Biochemist: The target is Peptidase E from Haemophilus influenzae: MKNMLLLSSSKYKNTGYLEHTIPWLQNFLADYRGKTIAFVPYAGVSRTFDEYEKTVQNALSDLGMNIVSVHRGKQHRDIIEQADVIAIGGGNTFCLLKQLYEHNLIDIIREKVNNGTPYFGWSAGANVAGSSIMTTNDMPITYPPSFQALQLFPHQINPHFISGKMQGHNGESREERLAEFLLVNPTALVYALPEGSALHIQNGMGNRIGRKSYFVLQ

The starting minibinder is: MKLQRATAELDDENRVVITVKYTADGDDDPANIRTATVRIPTDLFTHSEIEARALDFLRSLGLSDASFARAELVARSFIDLFIPPD

Folding the sequences together gives this model.
Amino acid sequence: MKNMLLLSSSKYKNTGYLEHTIPWLQNFLADYRGKTIAFVPYAGVSRTFDEYEKTVQNALSDLGMNIVSVHRGKQHRDIIEQADVIAIGGGNTFCLLKQLYEHNLIDIIREKVNNGTPYFGWSAGANVAGSSIMTTNDMPITYPPSFQALQLFPHQINPHFISGKMQGHNGESREERLAEFLLVNPTALVYALPEGSALHIQNGMGNRIGRKSYFVLQ
Amino acid sequence: MKLQRATAELDDENRVVITVKYTADGDDDPANIRTATVRIPTDLFTHSEIEARALDFLRSLGLSDASFARAELVARSFIDLFIPPD
Repeated sequence: MKNMLLLSSSKYKNTGYLEHTIPWLQNFLADYRGKTIAFVPYAGVSRTFDEYEKTVQNALSDLGMNIVSVHRGKQHRDIIEQADVIAIGGGNTFCLLKQLYEHNLIDIIREKVNNGTPYFGWSAGANVAGSSIMTTNDMPITYPPSFQALQLFPHQINPHFISGKMQGHNGESREERLAEFLLVNPTALVYALPEGSALHIQNGMGNRIGRKSYFVLQ
Repeated sequence: MKLQRATAELDDENRVVITVKYTADGDDDPANIRTATVRIPTDLFTHSEIEARALDFLRSLGLSDASFARAELVARSFIDLFIPPD
């Protein structure tokens, strides 16, 4: 059965990188101390994968786990195949999905997660766990061969969800942008995942963690 | 009636809360949007009973068949994800 923790963001309010997620990850991975996390850094654009790996290793050091980025492998999929846990980091979702396809990681990640390997992801890594990346907030700075994502969660995810309009902002609200998506895709559901929230899915059942998160449709 | 928005959530009292915003067919004036809400305690009812109450609420709104089907999808998907089966 799938066991997944979908985290909206890497930061919340004045906390440090991934800091607010540590208690949630300690609980999620309680039985995995000493085990290996395969980290997928492909959403990282402005940093090298070496730098991103080090940042994540430092941020998650309290888990007592080995963290190895997939780029360390001769073939990136070898790192996924041997992993006890899969983690996908935030950044640009289009860059992330493009490289998941290029390195042929989609099918092996699905296989491992469907067979019980824990998955967690934040921001782009949460979005990509859903049906497609079409409800990312990210700028489409590149294009993958398909918008179809990992499909580990059978619906759309909108991370960094903000209800209402920001003061001084004249563009469409997040709700209005999602409404446009739903008019074009009327059978889709979007799970709104505000900063400071997470969705834990285990044994076919969801549990909300942190701030309120919910389905949005029109 | 035409659906403008539907959401489903659990509140701080662990109730399934379904909120529907809707208007008369062909009425695009934002001032005419109506809001209806149902709050269904999860500690008093089974999965099937919560589902039935959610659907009864949605039926009471007079939504078109298309709008009802979309609101129903929200309610069923939320309940299936968050409320243990009977």

Structural biologist: Every structure and effect discussed here comes from computational prediction, not measurement.

Biochemist: Is binding lost with V74L in the binder?

Structural biologist: No, it's predicted to improve. V74, on the binder's second helix, rests against target L217. Leucine keeps that contact and also reaches target F215, so its extra carbon probably helps cover this hydrophobic patch. This candidate becomes the baseline.

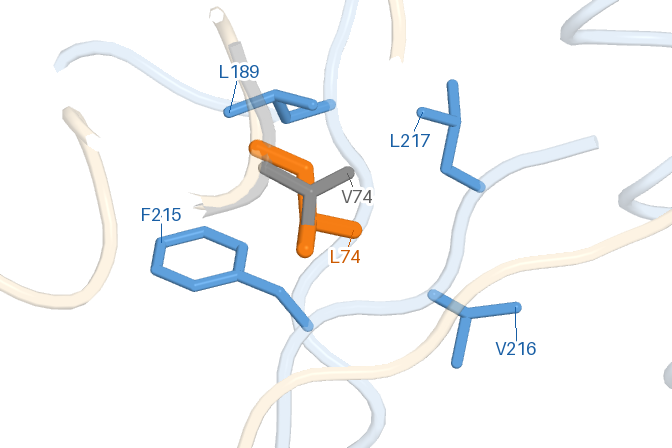
V74L is shown near target L189, F215, V216 and L217, with the old side chain gray, the new one orange and target residues blue. The close-ups each come from a single predicted structure, whose polar contacts are dashed; some don't hold up in repeat predictions, and the text doesn't count them.

Biochemist: Could L10I/L73R/L74F weaken the interaction with the target?

Structural biologist: Unlikely; it's expected to stay similar. On the binder's first strand, I10 loses a backbone hydrogen bond to target R208. On the second helix, R73 trades packing against target L189 for hydrogen bonds to the backbone of P186 and T187, while F74 adds target L189 and V216. Gains and losses may cancel, and the baseline stands.

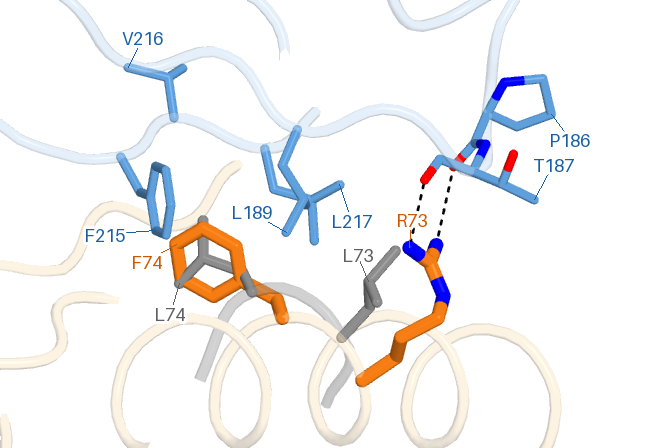
L74F and L73R appear with target P186, T187, L189, F215, V216 and L217.

Biochemist: Does binding get worse or better with T7F?

Structural biologist: Most likely neither, by the prediction. T7, on the first strand, lies against target Y214, whereas phenylalanine only grazes Y214 and F215. The larger ring seems to find little to bury itself against. The swap isn't kept.

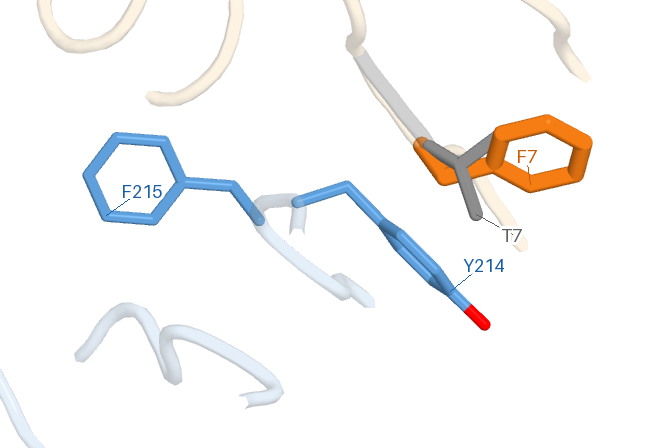
T7F is drawn beside target Y214 and F215.

Biochemist: Would F78W compromise the binder's hold on the target?

Structural biologist: Unlikely; the modelled hold stays about the same. Either ring at this second-helix position meets target F215, which suggests that a larger aromatic fits but has no more to offer. The baseline keeps F78.

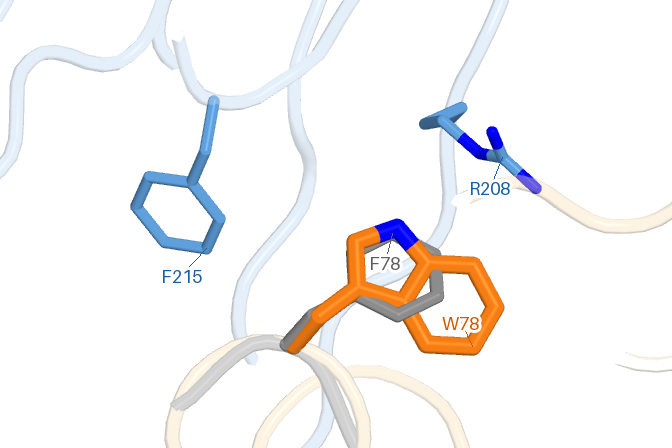
F78W is shown with target R208 and F215.

Biochemist: What would you expect T7I/L73Y/L74F to do to binding strength, if anything?

Structural biologist: I'd expect little change. Binder I7 exchanges target Y214 for F215 and L217, Y73 stays on target L189, and F74 leaves target F215 and L217 for L189, V216 and Q218. The binder's strand also loses backbone hydrogen bonds to target L217 and R208. The bulkier residues appear merely to redistribute contacts, and none is carried forward.

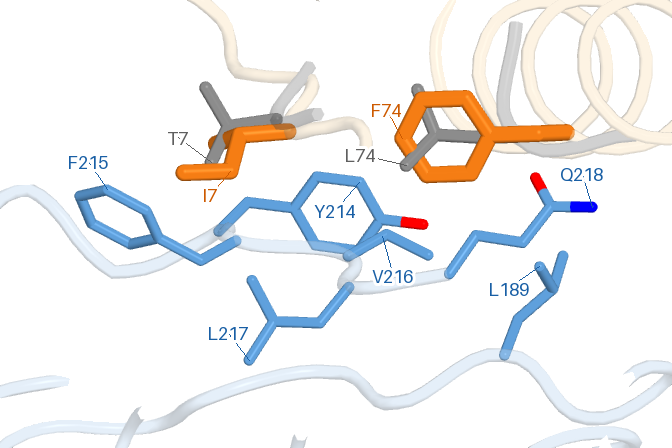
L74F and T7I appear among target L189 and Y214 through Q218.

Biochemist: True or false: S77A would cost the binder some of its binding.

Structural biologist: False; it's predicted to gain slightly. Both side chains on the second helix only brush target H155, L189 and F215. Alanine favors a helix and avoids partly burying a hydroxyl, either of which might help. Elsewhere, binder R5 gains a salt bridge to target E175. S77A joins V74L in the baseline.

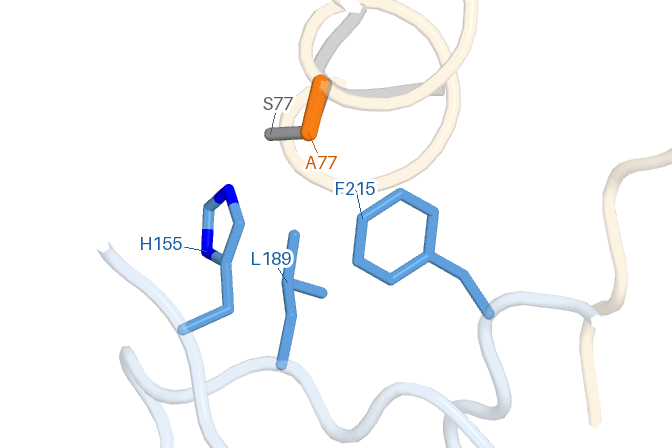
S77A is drawn with target H155, L189 and F215.

Biochemist: Is binding lost with A6I/G26D/H47K?

Structural biologist: Yes, predicted binding declines. Binder A6 pairs its backbone with that of target L217, while isoleucine touches L217 without that hydrogen bond. Binder positions 26, in a loop, and 47, in the first helix, have no lasting target contact before or after. Disturbed strand pairing is plausible, but those swaps could also affect the fold. The baseline stays.

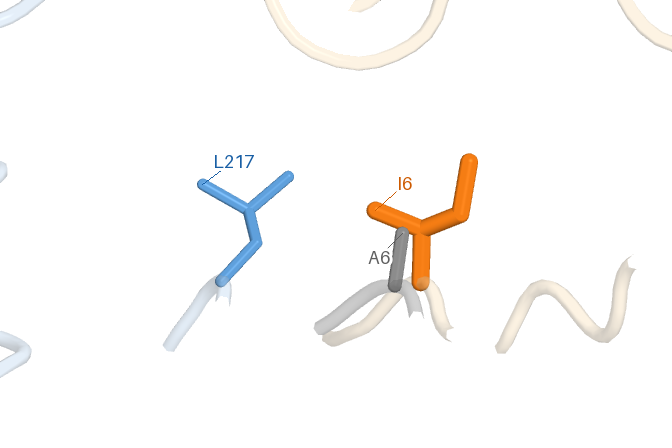
A6I is shown next to target L217.

Biochemist: Could A6V/A8L/F82Q weaken the interaction?

Structural biologist: Yes, it's predicted to weaken greatly, so it's dropped. In the baseline, F82 on the second helix nestles among target Y191, L199, G206, N207 and R208. Polar glutamine would probably fill that site poorly, though the two strand swaps may contribute. This candidate can't be placed reliably on the target, so its new contacts are unknown.

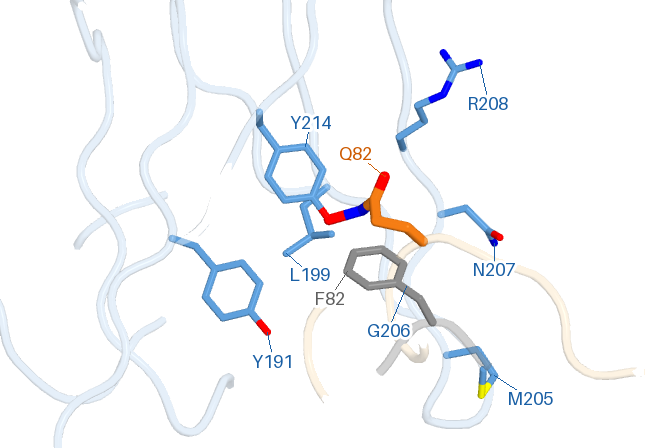
F82Q appears with target residues including Y191, L199, G206, N207 and R208.

Biochemist: Is binding worse or better with A8Y/D12W/F78E?

Structural biologist: Far worse, the prediction says, and the binder's position becomes uncertain. Its strand residue A8 and loop residue D12 hardly reach the target in the baseline, but F78 leans on target F215. Putting a charge against that ring is a likely cost, although the two new aromatics could also interfere. The baseline is unchanged.

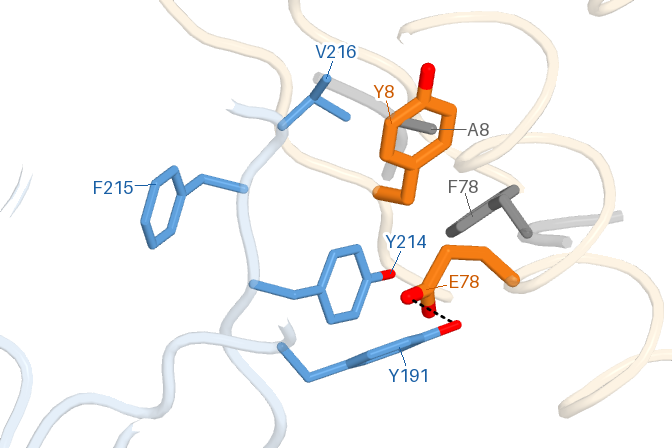
F78E and A8Y are drawn with target Y191, Y214, F215 and V216.

Biochemist: Would L10P/E13D/A77T compromise the hold?

Structural biologist: Yes, the computed hold loosens. Binder P10 touches target R208 but loses the backbone hydrogen bond, and proline generally suits strands poorly. T77 presses on target H155, L189 and F215 while neighboring F78 loses its contact with F215, which hints at crowding. Binder loop position 13 has no steady partner either way. None of these is kept.

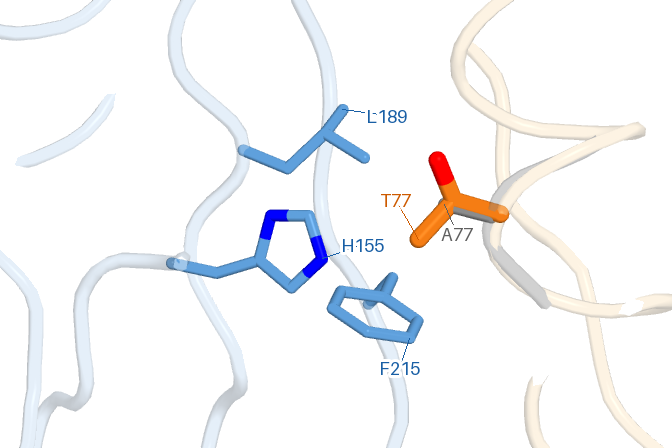
A77T is shown beside target H155, L189 and F215.

Biochemist: What do you expect from L73R on its own?

Structural biologist: Probably no real change in predicted binding. Binder L73 lies against target T187 and L189. Arginine keeps T187, gives up L189 and hydrogen-bonds to the backbone of target P186. That looks like an even trade of nonpolar for polar contact, and the baseline keeps leucine.

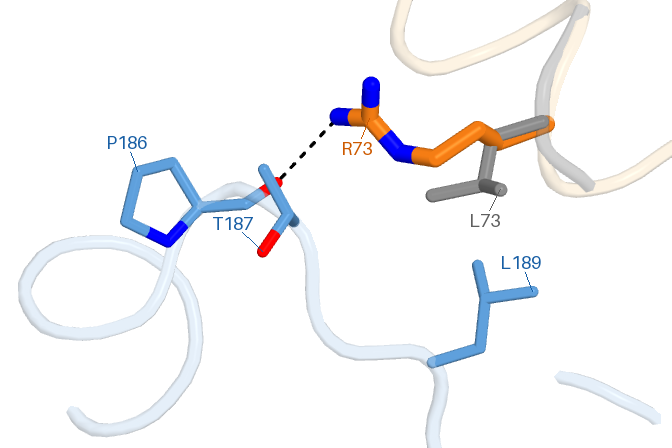
L73R appears near target P186, T187 and L189.

Biochemist: True or false: F82Y would cost some binding.

Structural biologist: True, a loss is predicted. Tyrosine hydrogen-bonds to target Y191 and still meets G206 and N207, but no longer packs against Y191, L199 or R208. Only a hydroxyl has been added, so this site seems to prefer a snug nonpolar ring over an extra hydrogen bond. F82 stays.

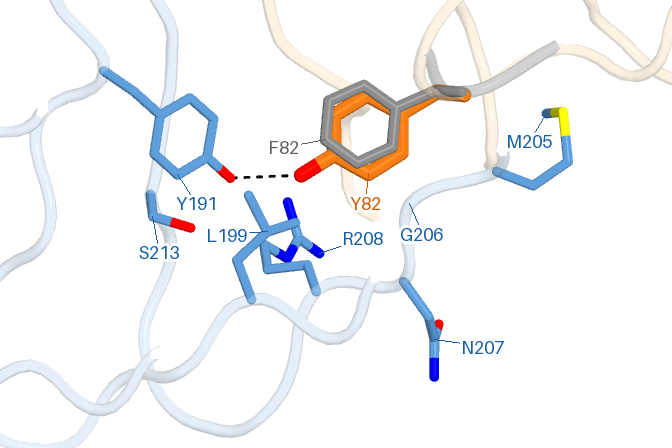
F82Y is drawn among target residues including Y191, L199, G206, N207 and R208.

Biochemist: Is binding lost with D12E/A77I/P84W?

Structural biologist: Yes, it's expected to decline. In the binder's loops, E12 moves closer to target K212, and W84 meets target M205 as proline does. I77 bears on target H155, L189 and F215, while binder R70 and L73 lose target L217 and L189, respectively. A branched residue at 77 may prop the helix away, though this candidate doesn't isolate it. The baseline stands.

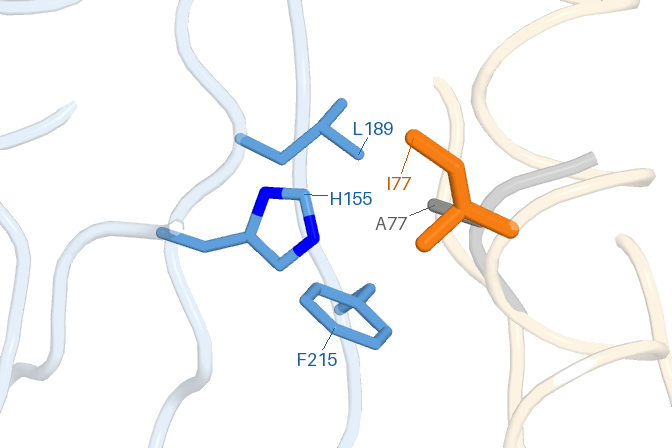
A77I is shown with target H155, L189 and F215.

Biochemist: Could E9S/N14G/L74V weaken the interaction?

Structural biologist: Yes, the modelled interaction weakens. Serine at binder strand position 9 touches target Y214 but forfeits the salt bridge to K212. Returning to V74 gives up target F215, consistent with leucine's earlier advantage. Position 14, on the binder's second strand, has no stable target contact, though glycine could loosen the fold. All three are set aside.

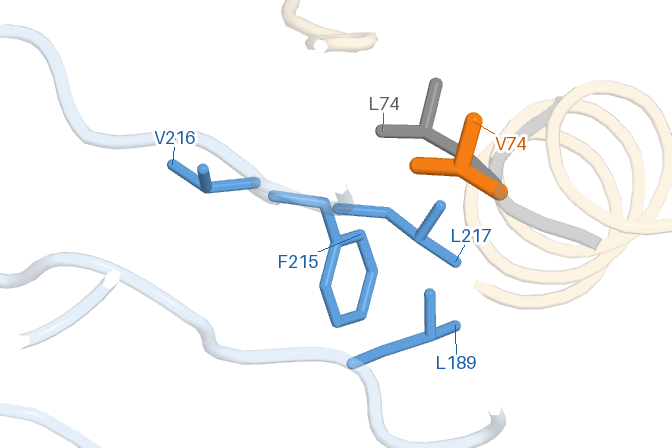
L74V appears beside target L189, F215, V216 and L217.

Biochemist: Does binding get worse or better with Q4W/L73T/L81W?

Structural biologist: Worse, according to the prediction. Binder position 4 still only skims the target, and T73 keeps target L189 but loses T187. On the second helix, L81 sits against target F153, G206 and F215, with a backbone hydrogen bond to G206. Tryptophan retains that bond and spreads onto target P154, H155, I201, G204 and M205. Despite this wider reach, the baseline remains.

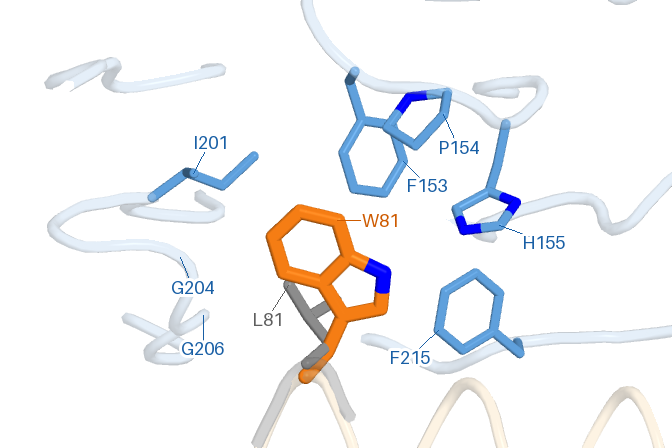
L81W is drawn with target F153, P154, H155, I201, G204, G206 and F215.

Biochemist: Would L81W alone compromise the hold?

Structural biologist: Yes, it's predicted to. Tryptophan makes the same broad contacts, including a hydrogen bond to target H155, while binder F82 loses target R208 and binder L3 loses target L217. The contacts don't readily explain the decline, though the large ring may unsettle neighboring packing. Touching more residues needn't mean fitting better, and L81 stays.

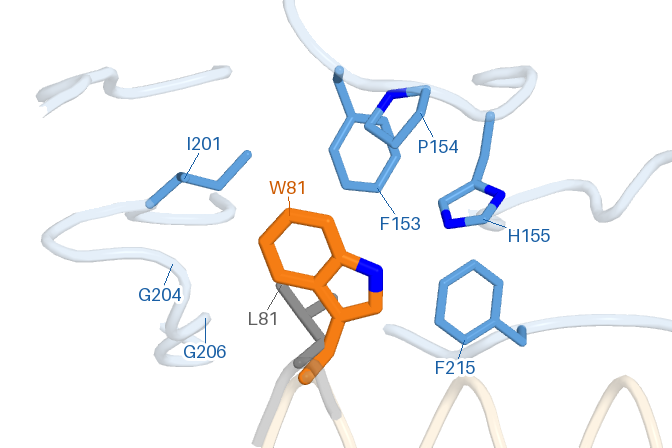
L81W is shown amid target residues including F153, H155, G206 and F215.

Biochemist: What would you expect F82D to do to binding strength?

Structural biologist: I'd expect it to weaken binding greatly. Aspartate leaves the site around target Y191 and L199 to hydrogen-bond with target Y214, and the binder shifts position. A short, charged side chain presumably can't replace the buried ring, which points to F82 as an anchor. The baseline keeps it.

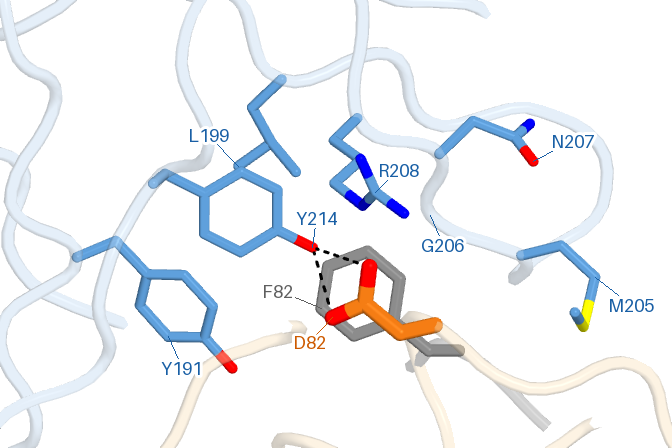
F82D appears with target Y191, L199, M205 through R208, and Y214.

Biochemist: True or false: Q4R/E9D/D65P would cost some binding.

Structural biologist: False; it gains predicted binding. Binder D9 keeps the salt bridge to target K212 and adds one to R208, so the shorter acid may sit better between those positive charges. R4 only grazes target Q218, and P65, in the second helix, has no steady target contact. Binder A77 settles onto target F215, although the salt bridge to target E175 and the backbone pairing with target L217 disappear. No single swap can take the credit, and all three enter the baseline.

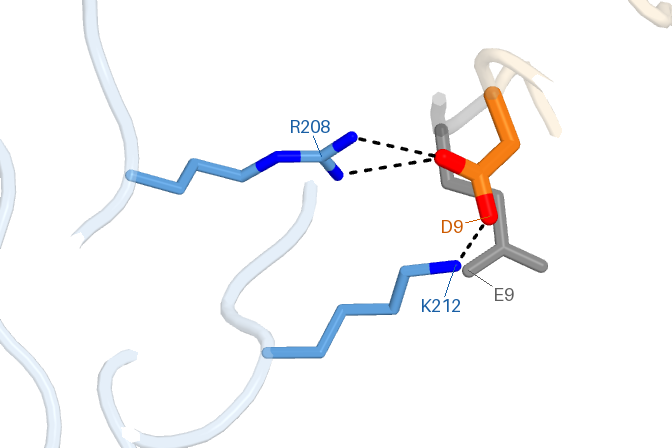
E9D is drawn near target R208 and K212.

Biochemist: Is binding lost with L10W/A77N/F78V?

Structural biologist: Yes, computed binding falls sharply. Binder W10 gains packing and a backbone hydrogen bond with target R208, while D9 loses its salt bridge there. N77 leaves target F215 to touch L189 and hydrogen-bond with H155, and V78 meets target F215. Burying a polar amide or removing an aromatic ring may be costly, but the contacts alone don't explain so large a drop. The baseline stays.

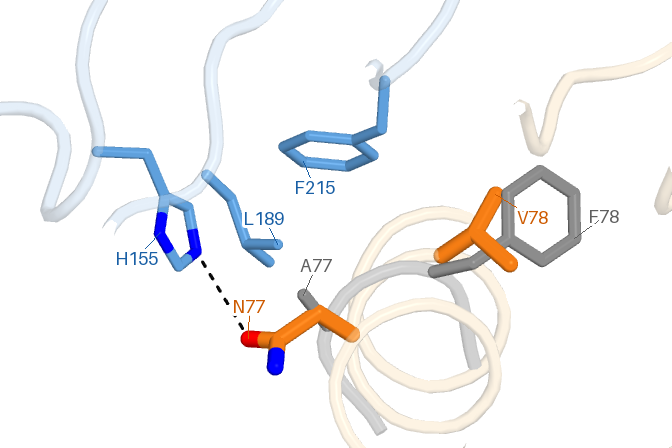
A77N and F78V are shown with target H155, L189 and F215.

Biochemist: Which design is best overall?

Structural biologist: The one carrying Q4R/E9D/D65P/V74L/S77A. It's predicted to bind far better than the start, with moderate confidence in the modelled interface. Its sequence is: MKLRRATADLDDENRVVITVKYTADGDDDPANIRTATVRIPTDLFTHSEIEARALDFLRSLGLSPASFARAELLARAFIDLFIPPD

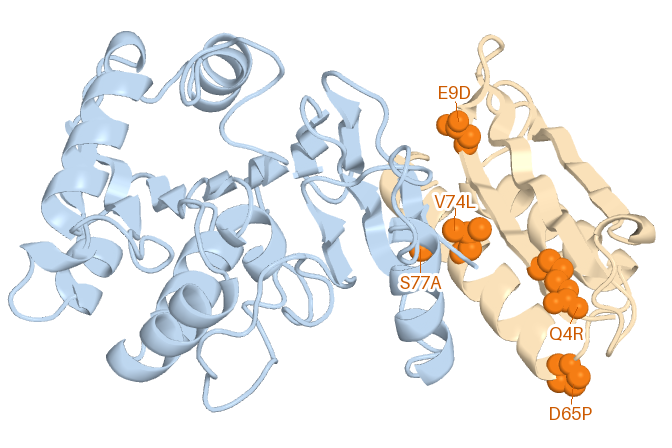
The whole final complex shows the target in pale blue and the binder in pale orange, with side chains that differ from the start as orange spheres.

Biochemist: What does this target want from a binder?

Structural biologist: The predictions favor a closely fitted hydrophobic face on the binder's second helix. That means phenylalanine at 82 against target Y191 and L199, leucine at 81 against target F153 and F215 with its backbone bonded to G206, and leucine at 74 spanning target F215 and L217. They also favor a small alanine at 77 and, less certainly, an aromatic at 78 and an acid at strand position 9 near target R208 and K212. Binder positions 7 and 73 are more forgiving.

They argue against polar or charged replacements at binder position 82, even tyrosine, and against tryptophan at 81. Larger residues at 77 and nonaromatic ones at 78 also look best avoided, although that evidence comes only from combined swaps.